# Mutating a minibinder against a bacterial HNH endonuclease

The target is a bacterial HNH endonuclease: MPSNQEKVSPDAKAKKAVNSVYGKKTDPIYGYEVDTLEADHIMPLKEITEQSGLDQLSFEDQKAIANLEENFMGLGKRTNASKGAKSISAWSGHSKLEAISEEAQQFLNQKDEAARAAIAKAISERLGKK

The starting minibinder is: MKLTEKERQLLIDAAKTLKEAQKGNDAVQIFANFLEKALESDLSFEEYAKSRGVTKRFARTYLRLARENYRQGLITKEQFELLKKELKFD

Predicted complex (target, then binder):
């Protein structure tokens, strides 16, 4: 991750990937319908910039890590706005919607674990190629 | 309300199909996982949903997802009708 690009938005590829489902989409956390899901960084960009080894990579490799498909999930606008730039562990849900069910929390934890593993692997692989 | 062995197998098959066909659809993935876990629990779907904090409103979301996948030809009419029956919570 370039050190001075804290606000890098999801690229068009990430937005397309989280909207690959035909037709109306569904917020996976609260279940409401949307026309378009927003791409959310599972591990927030700020936290990616803090990952060991990232600053040793080229700009293109840092950008590739910031845009790993495995680190995105699609959320409805209201859900995404509530989560903002928080990590999964720091986010307690939308203040005006229902509490996050244990089912949804388990899903979020699994996504978080997978995303973190994918980022660590992607960094390690690129460091091994230097 | 207990499922017959045939009904249980129909729902197991539906969950597997949904997981394979809808890999990019996180809402459907959560629904399919719910089906599998509920079937493993020996609880009714309503009892299992309550234990997991799945509200009546959210169960209606699961039913809508089932209907959409039935309309796309991904699950059978028999599977959809069974899901309709089992996801109707009081």
């Amino acid at each position: 991750m370039p050190s001075n690009q804290e606000k890098v938005s999801p690229d068009a590829k990430a937005k397309k990937a989280v909207n690959s489902v035909y037709g109306k989409k569904t917020d996976p956390i609260y279940g409401y319908e949307v026309d378009t899901l927003e791409a959310d960084h599972i591990m927030p960009l700020k936290e990616i910039t803090e990952q060991s080894g990232l600053d040793q990579l080229s700009f293109e490799d840092q950008k590739a890590i910031a845009n790993l498909e495995e680190n995105f999930m699609g959320l409805g606008k209201r859900t995404n706005a509530s989560k903002g730039a928080k990590s999964i562990s720091a986010w307690s849900g939308h203040s005006k919607l229902e509490a996050i069910s244990e089912e949804a929390q388990q899903f979020l934890n699994q996504k978080d674990e997978a995303a973190r593993a994918a980022i660590a692997k992607a960094i390690s692989e690129r460091l091994g190629k230097k | 309300m207990k499922l017959t062995e045939k009904e249980r197998q129909l729902l197991i098959d539906a969950a597997k199909t949904l997981k394979e066909a809808q890999k990019g659809n996180d809402a459907v993935q959560i629904f399919a996982n719910f089906l599998e876990k509920a079937l493993e629990s020996d609880l009714s779907f309503e009892e299992y949903a309550k234990s997991r904090g799945v509200t009546k409103r959210f169960a209606r979301t699961y039913l809508r997802l089932a209907r959409e996948n039935y309309r796309q030809g991904l699950i059978t009419k028999e599977q959809f009708e069974l899901l309709k029956k089992e996801l109707k919570f009081d």

Every structure and outcome here comes from computational prediction, with no affinities measured.

## Arg52Gln and Leu65Arg

Problem: In binder helix 3, Arg52 shares a backbone hydrogen bond with target Glu102, salt-bridges Glu103 and hydrogen-bonds Gln106. Binder Leu65, in helix 4, grazes target Thr26. Is there any binding penalty from Arg52Gln plus Leu65Arg?

Solution: Yes, a penalty is predicted, so the start remains the parent sequence, which only a better mutant replaces. Gln52 keeps the Glu102 contacts but loses the others, while Arg65 still grazes Thr26. Either mutation could be responsible.

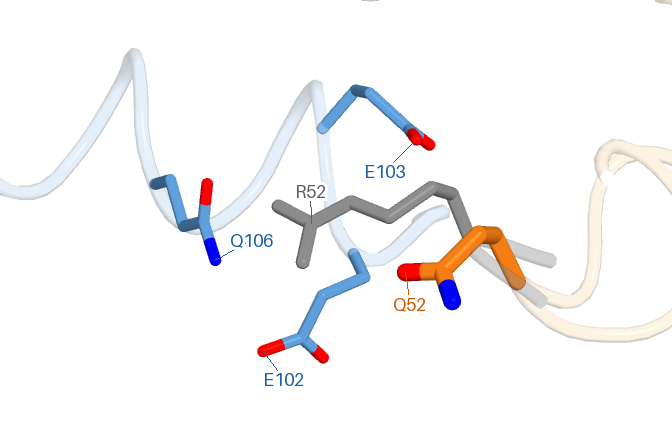
Arg52Gln beside target Glu102, Glu103 and Gln106, with the old side chain gray, the new one orange and target residues blue. Dashes in these pictures mark polar contacts in a single prediction; the text goes by what most predictions agree on, which may be fewer bonds.

## Phe58Leu

Problem: Phe58, in binder helix 4, rests against target Ile29, Tyr30 and Gly31. Would Phe58Leu be preferred over the parent sequence?

Solution: Yes, it is predicted to bind better and is carried forward. Leu58 only brushes target Tyr30, Gly31 and Ser101, while binder Thr55 gains packing against target Glu98. Perhaps the smaller side chain lets its neighbours settle.

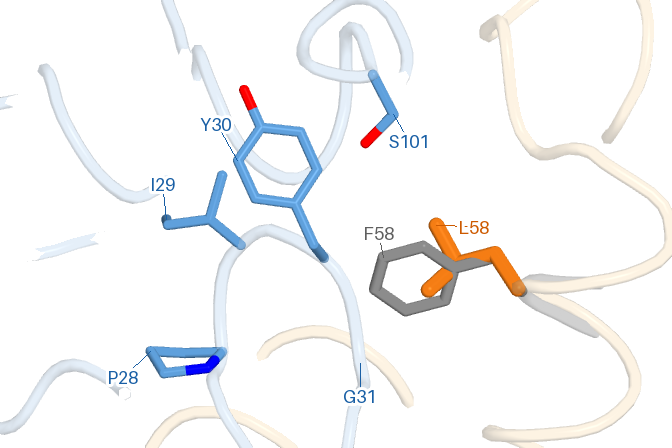
Phe58Leu beside target Ile29, Tyr30, Gly31 and Ser101.

## Asp26Leu and Leu65Thr

Problem: Asp26, in binder helix 2, lies against target Pro28 and Phe107 and salt-bridges Lys111. Binder Leu65 skims target Thr26. How do Asp26Leu and Leu65Thr affect the favourability of binding?

Solution: Predicted favourability falls steeply, and the mutant cannot be placed reliably on the target. Losing the more involved aspartate is a plausible cause, though it is not isolated.

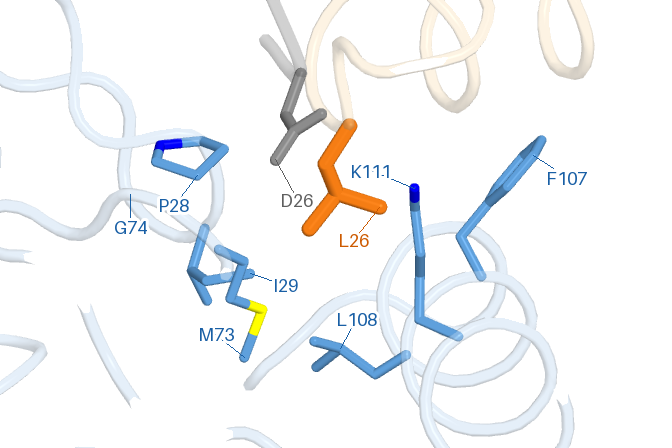
Asp26Leu beside target Pro28, Phe107 and Lys111.

## Ile30Glu

Problem: Ile30, in binder helix 2, nestles against target Pro28, Glu103 and Phe107. Would Ile30Glu bind better or worse than the parent sequence?

Solution: Far worse, by prediction. Glu30 retains only Phe107. A carboxylate is costly to bury, and probably suits neither the nonpolar rings nor the nearby negative charge.

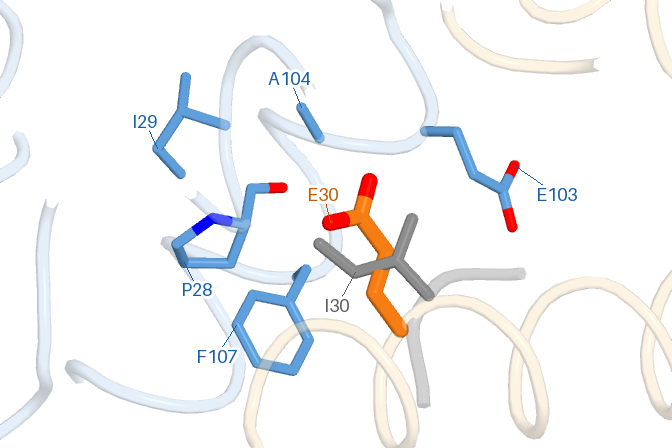
Ile30Glu beside target Pro28, Glu103 and Phe107.

## Asn25Thr and Ala27Glu

Problem: Binder loop residue Asn25 touches target Val21, and Ala27, in binder helix 2, meets target Thr26 and Pro28. Is Asn25Thr plus Ala27Glu neutral for binding?

Solution: No, it is predicted to be very detrimental. Thr25 lets go of Val21, while Glu27 keeps both partners. The lost contact or the added bulk and charge could be responsible.

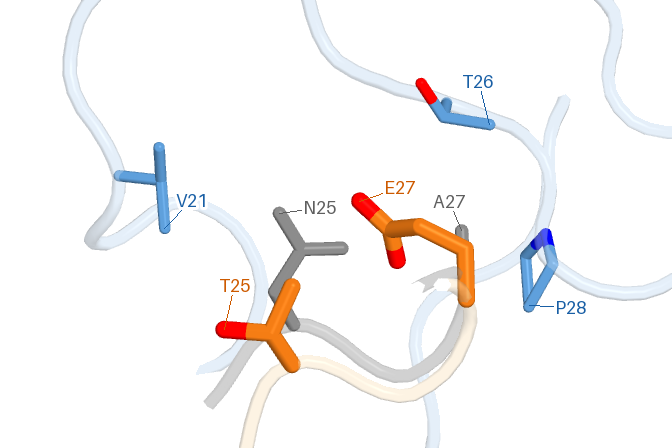
Asn25Thr and Ala27Glu beside target Val21, Thr26 and Pro28.

## Arg52Tyr

Problem: Binder Arg52 engages target Glu102, Glu103 and Gln106. Does Arg52Tyr carry a binding penalty?

Solution: None is predicted, and no bonus either, so arginine stays. Tyr52 keeps only the packing and backbone bond with Glu102, while binder Asn33 picks up target Glu103. Arginine's salt bridge appears replaceable.

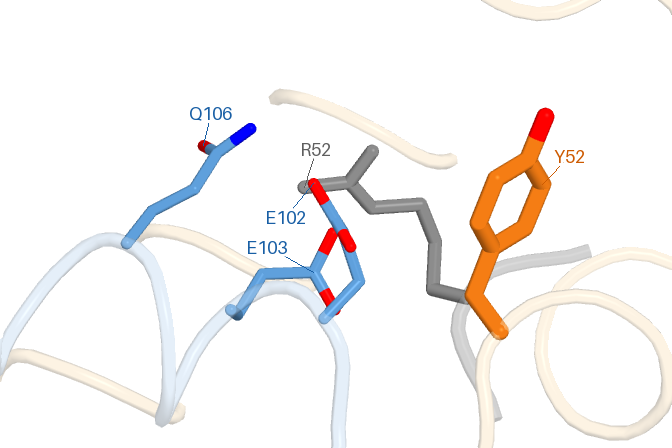
Arg52Tyr beside target Glu102, Glu103 and Gln106.

## Asp26Glu and Arg52Pro

Problem: Binder Asp26 pairs with target Lys111, and binder Arg52 bonds to target Glu102's backbone. Would Asp26Glu plus Arg52Pro be preferred for engaging the target?

Solution: No, the parent sequence is predicted to bind better. Glu26 trades Lys111 for a hydrogen bond to target Gly74's backbone. Pro52, which has no amide hydrogen, loses the backbone bond, and binder Arg57 loses its salt bridge to target Glu98. Any of these could contribute.

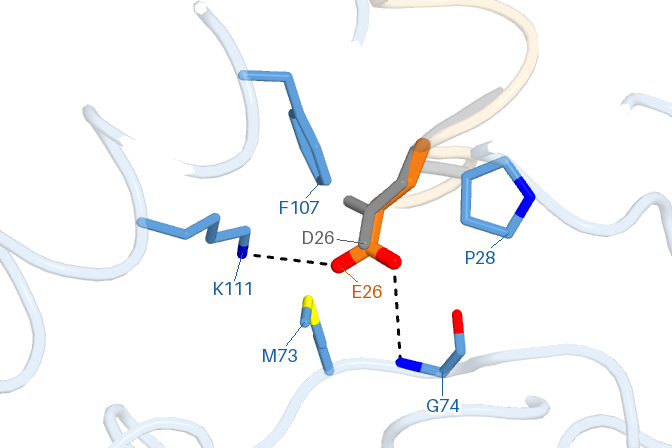
Asp26Glu beside target Pro28, Gly74, Phe107 and Lys111.

## Asp26Phe and Arg52Gln

Problem: Binder Asp26 and Arg52 form salt bridges with target Lys111 and Glu103, respectively. What do Asp26Phe and Arg52Gln do to the favourability of binding?

Solution: It goes down in the prediction. Phe26 contacts target Pro28, Met73, Phe107 and Lys111, and Gln52 holds target Glu102, but both bridges disappear. The extra nonpolar contact apparently cannot offset the pair's costs.

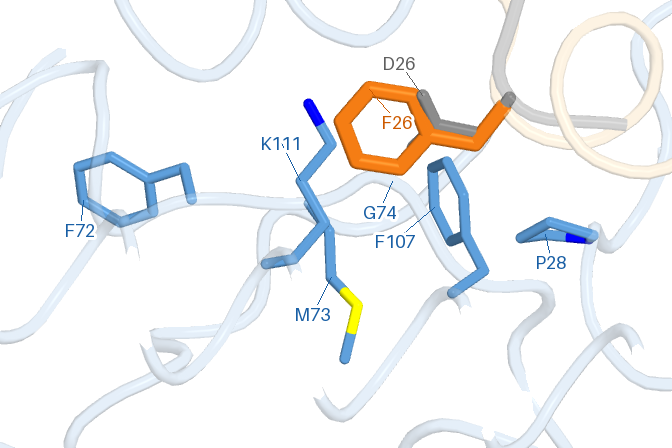
Asp26Phe beside target Pro28, Met73, Phe107 and Lys111.

## Ala27Ile and Val54Leu

Problem: Binder Ala27 sits against target Thr26 and Pro28, while binder loop residue Val54 brushes target Ser101 and Glu103. Would Ala27Ile plus Val54Leu bind better or worse?

Solution: Worse, as modelled. Ile27 finds no new partners, Leu54 grazes only Ser101, and binder Arg57 loses its salt bridge. Extra bulk at either site may nudge the binder out of position.

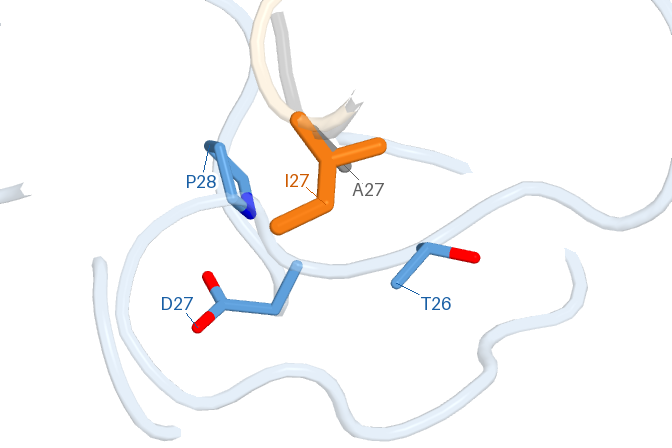
Ala27Ile beside target Thr26, Asp27 and Pro28.

## Ala27Glu

Problem: Binder Ala27 offers just a methyl group to target Thr26 and Pro28. Is Ala27Glu alone a neutral change?

Solution: No, predicted binding suffers greatly, and no dependable arrangement of the complex emerges. This mutation is thus damaging even without Asn25Thr. The site probably has little room for a larger side chain, especially a charged one.

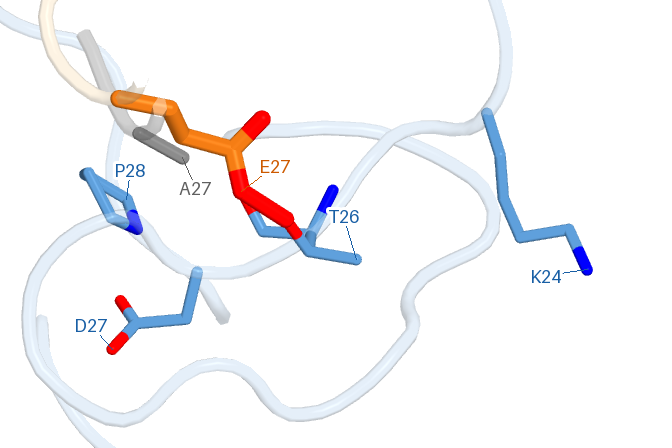
Ala27Glu beside target Lys24, Thr26, Asp27 and Pro28.

## Tyr62Phe and Arg64Ile

Problem: In binder helix 4, Tyr62 skims target Glu103, while Arg64 salt-bridges target Glu33 and hydrogen-bonds Thr26 and the Gly31 backbone. Any binding penalty from Tyr62Phe plus Arg64Ile?

Solution: Yes, a large predicted one. Phe62 has no lasting contact, Ile64 merely grazes Glu33, and binder Arg57 loses its bridge. Dismantling Arg64's polar network is the likelier cause, though Tyr62Phe may contribute.

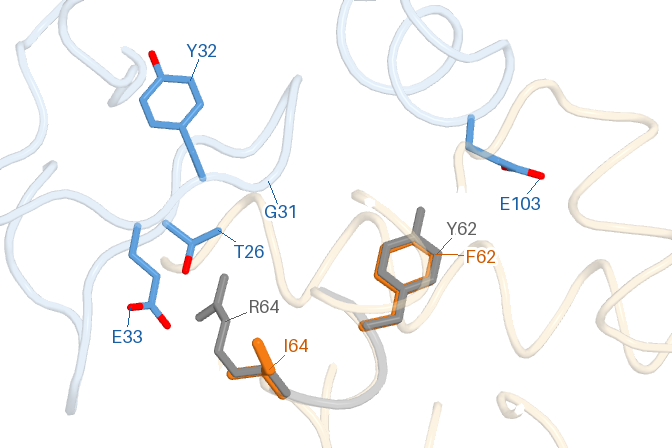
Tyr62Phe and Arg64Ile beside target Thr26, Gly31, Glu33 and Glu103.

## Ile30Met and Val54Ala

Problem: Binder Ile30 fits against target Pro28, Glu103 and Phe107, and binder Val54 lightly contacts target Ser101 and Glu103. Would Ile30Met plus Val54Ala be preferred?

Solution: No, the parent sequence is expected to bind far better. Met30 exchanges Glu103 for target Ala104, Ala54 disengages, and binder Thr55 loses its packing against target Glu98. Both replacements are nonpolar, suggesting that shape matters at one or both sites.

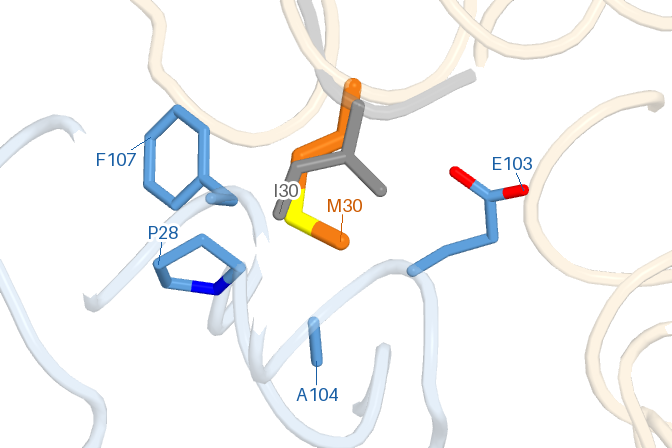
Ile30Met beside target Pro28, Glu103, Ala104 and Phe107.

## Gln22Lys

Problem: Binder loop residue Gln22 just reaches target Val21. How does Gln22Lys affect the favourability of binding?

Solution: Computed favourability is essentially unaffected, and glutamine stays. Lys22 finds no stable partner, and binder Asn25 slips off Val21, suggesting that this edge contributes little.

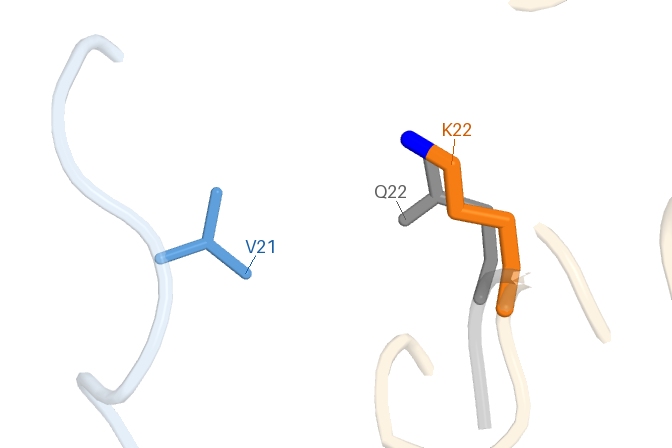
Gln22Lys beside target Val21.

## Gly53Thr

Problem: Binder loop residue Gly53 grazes target Ser101. Would Gly53Thr bind better or worse than the parent sequence?

Solution: Neither: predicted binding is about the same, so glycine stays. Thr53 hydrogen-bonds target Glu102's backbone, and binder Lys37 gains polar links to target Glu103 and Gln106. These may only repay the cost of displacing water.

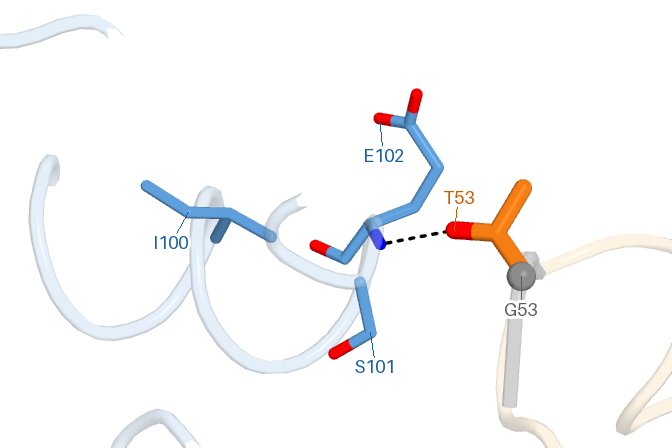
Gly53Thr beside target Ile100, Ser101 and Glu102.

## Thr61Leu and Arg64Ile

Problem: Thr61 and Arg64, in binder helix 4, both hydrogen-bond target Gly31's backbone, and the arginine also holds target Thr26 and Glu33. Is Thr61Leu plus Arg64Ile neutral?

Solution: No, it is predicted to be highly detrimental. Leu61 leans on Thr26 and Gly31 without hydrogen bonding, Ile64 disengages, and binder Arg57 loses its bridge. Both mutants containing Arg64Ile fare badly, which implicates it without isolating it.

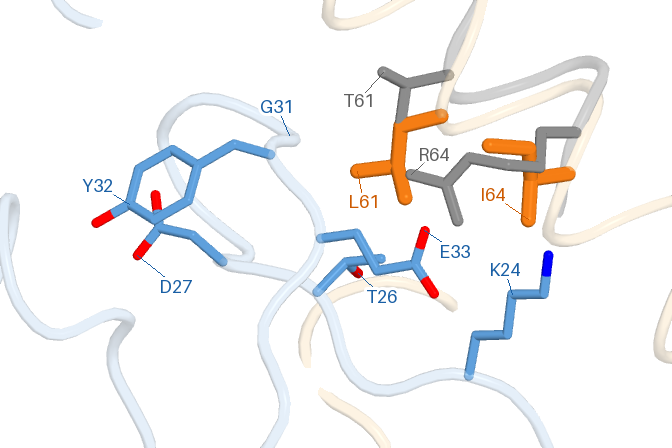
Thr61Leu and Arg64Ile beside target Thr26, Gly31 and Glu33.

## Asp26Glu

Problem: Binder Asp26 contacts target Pro28, Phe107 and Lys111. Is there a binding penalty from Asp26Glu alone, which adds one methylene?

Solution: Yes, the prediction shows one. Glu26 keeps those partners, including the salt bridge, but binder Ala27 loses target Pro28. With charge unchanged, length is the likely problem.

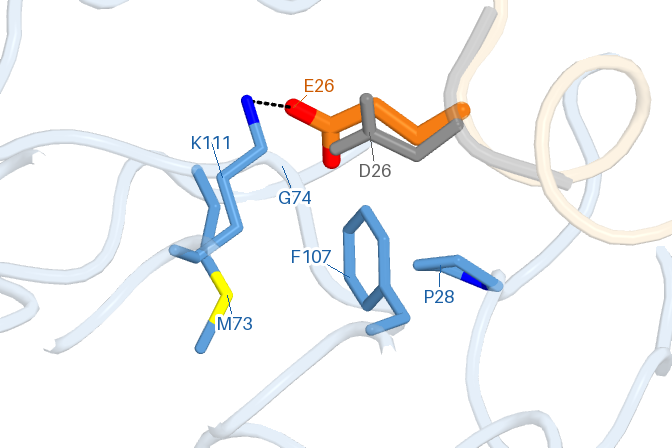
Asp26Glu beside target Pro28, Phe107 and Lys111.

## Tyr48Ala and Glu86Ala

Problem: Tyr48, in binder helix 3, hydrogen-bonds target Glu103, while Glu86, in binder helix 5, has no consistent target contact. Would Tyr48Ala plus Glu86Ala be preferred?

Solution: Yes, predicted binding improves, and both join Phe58Leu in the parent sequence. Neither alanine holds the target, but binder Lys37 now lies against Glu103. Removing the ring may make room, or removing a negative charge may suit this acidic surface. The contacts do not settle which.

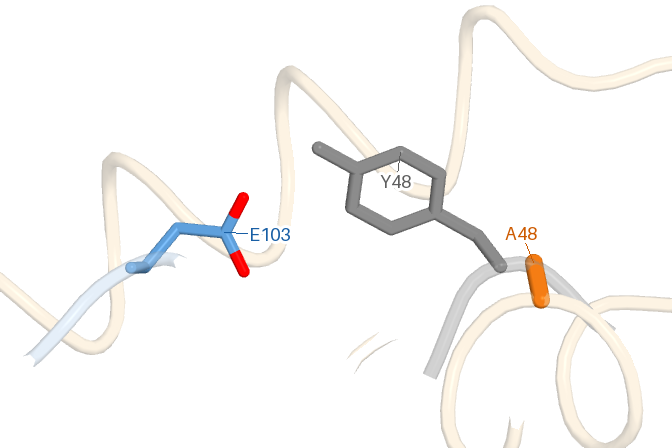
Tyr48Ala beside target Glu103.

## Leu65Arg and Glu68Ala

Problem: In binder helix 4, Leu65 brushes target Thr26, and Glu68 sits near the like charge of target Glu33. How do Leu65Arg and Glu68Ala affect the favourability of binding?

Solution: It is predicted to drop. Ala68 removes the like-charge pairing and Arg65 still brushes Thr26, but binder Thr61 and Arg64 lose hydrogen bonds to target Gly31 and Thr26, respectively. That disturbance may outweigh any relief from repulsion.

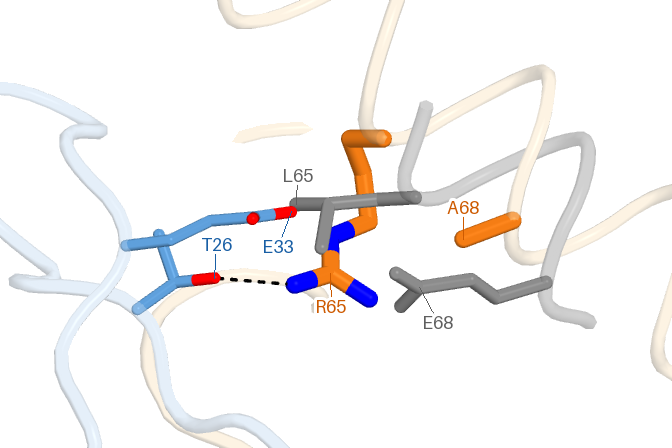
Leu65Arg and Glu68Ala beside target Thr26 and Glu33.

## Asp26Val and Arg57Glu

Problem: Binder Asp26 now touches target Pro28 and Phe107 without its earlier salt bridge. Arg57, in binder helix 4, bridges to target Glu98 and hydrogen-bonds the Tyr30 backbone. Would Asp26Val plus Arg57Glu bind better or worse?

Solution: Far worse, by prediction. Val26 preserves the packing, but Glu57 loses both partners. Reversing the charge that faces Glu98 is a likely cause, although valine may share the blame.

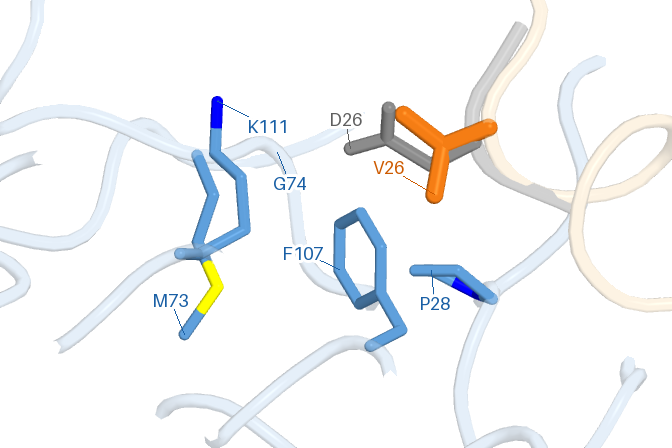
Asp26Val beside target Pro28, Phe107 and Lys111.

## What this target wants from a binder

The best design carries Phe58Leu, Tyr48Ala and Glu86Ala. It has a confidently modelled interface and is predicted to bind far better than the start.

Its sequence is: MKLTEKERQLLIDAAKTLKEAQKGNDAVQIFANFLEKALESDLSFEEAAKSRGVTKRLARTYLRLARENYRQGLITKEQFELLKKALKFD

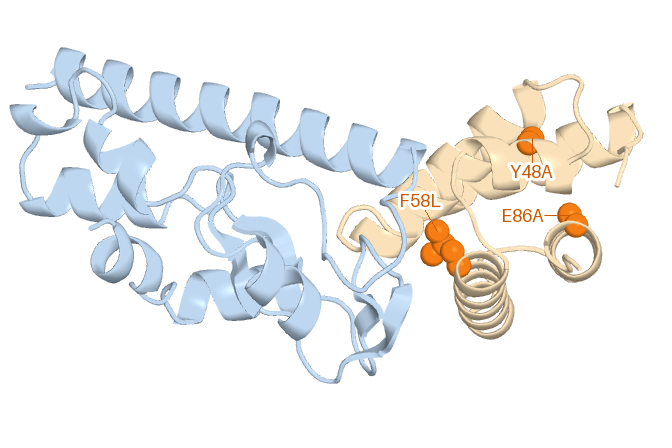
The final complex, with the target pale blue, the binder pale orange and the side chains changed by Tyr48Ala, Phe58Leu and Glu86Ala as orange spheres.

In binder helix 2, the predictions favor a close fit around target Pro28 and Phe107: short Asp26, tiny Ala27 and branched, nonpolar Ile30. Glutamate is disfavored at all three.

In binder helix 4, they favor polar partners: Arg57 for target Glu98 and the Tyr30 backbone, Thr61 for target Gly31, and Arg64 for target Thr26, Gly31 and Glu33. The evidence comes from paired mutations, but argues against nonpolar replacements at 61 and 64 or a charge reversal at 57.

Binder position 52 accepts arginine or tyrosine, both preserving the backbone bond to target Glu102. Position 58 prefers leucine to phenylalanine, and alanines at 48 and 86 are favored together. Across the interface, the predictions favor preserving the existing fit and hydrogen bonds over adding bulk just to make more contacts.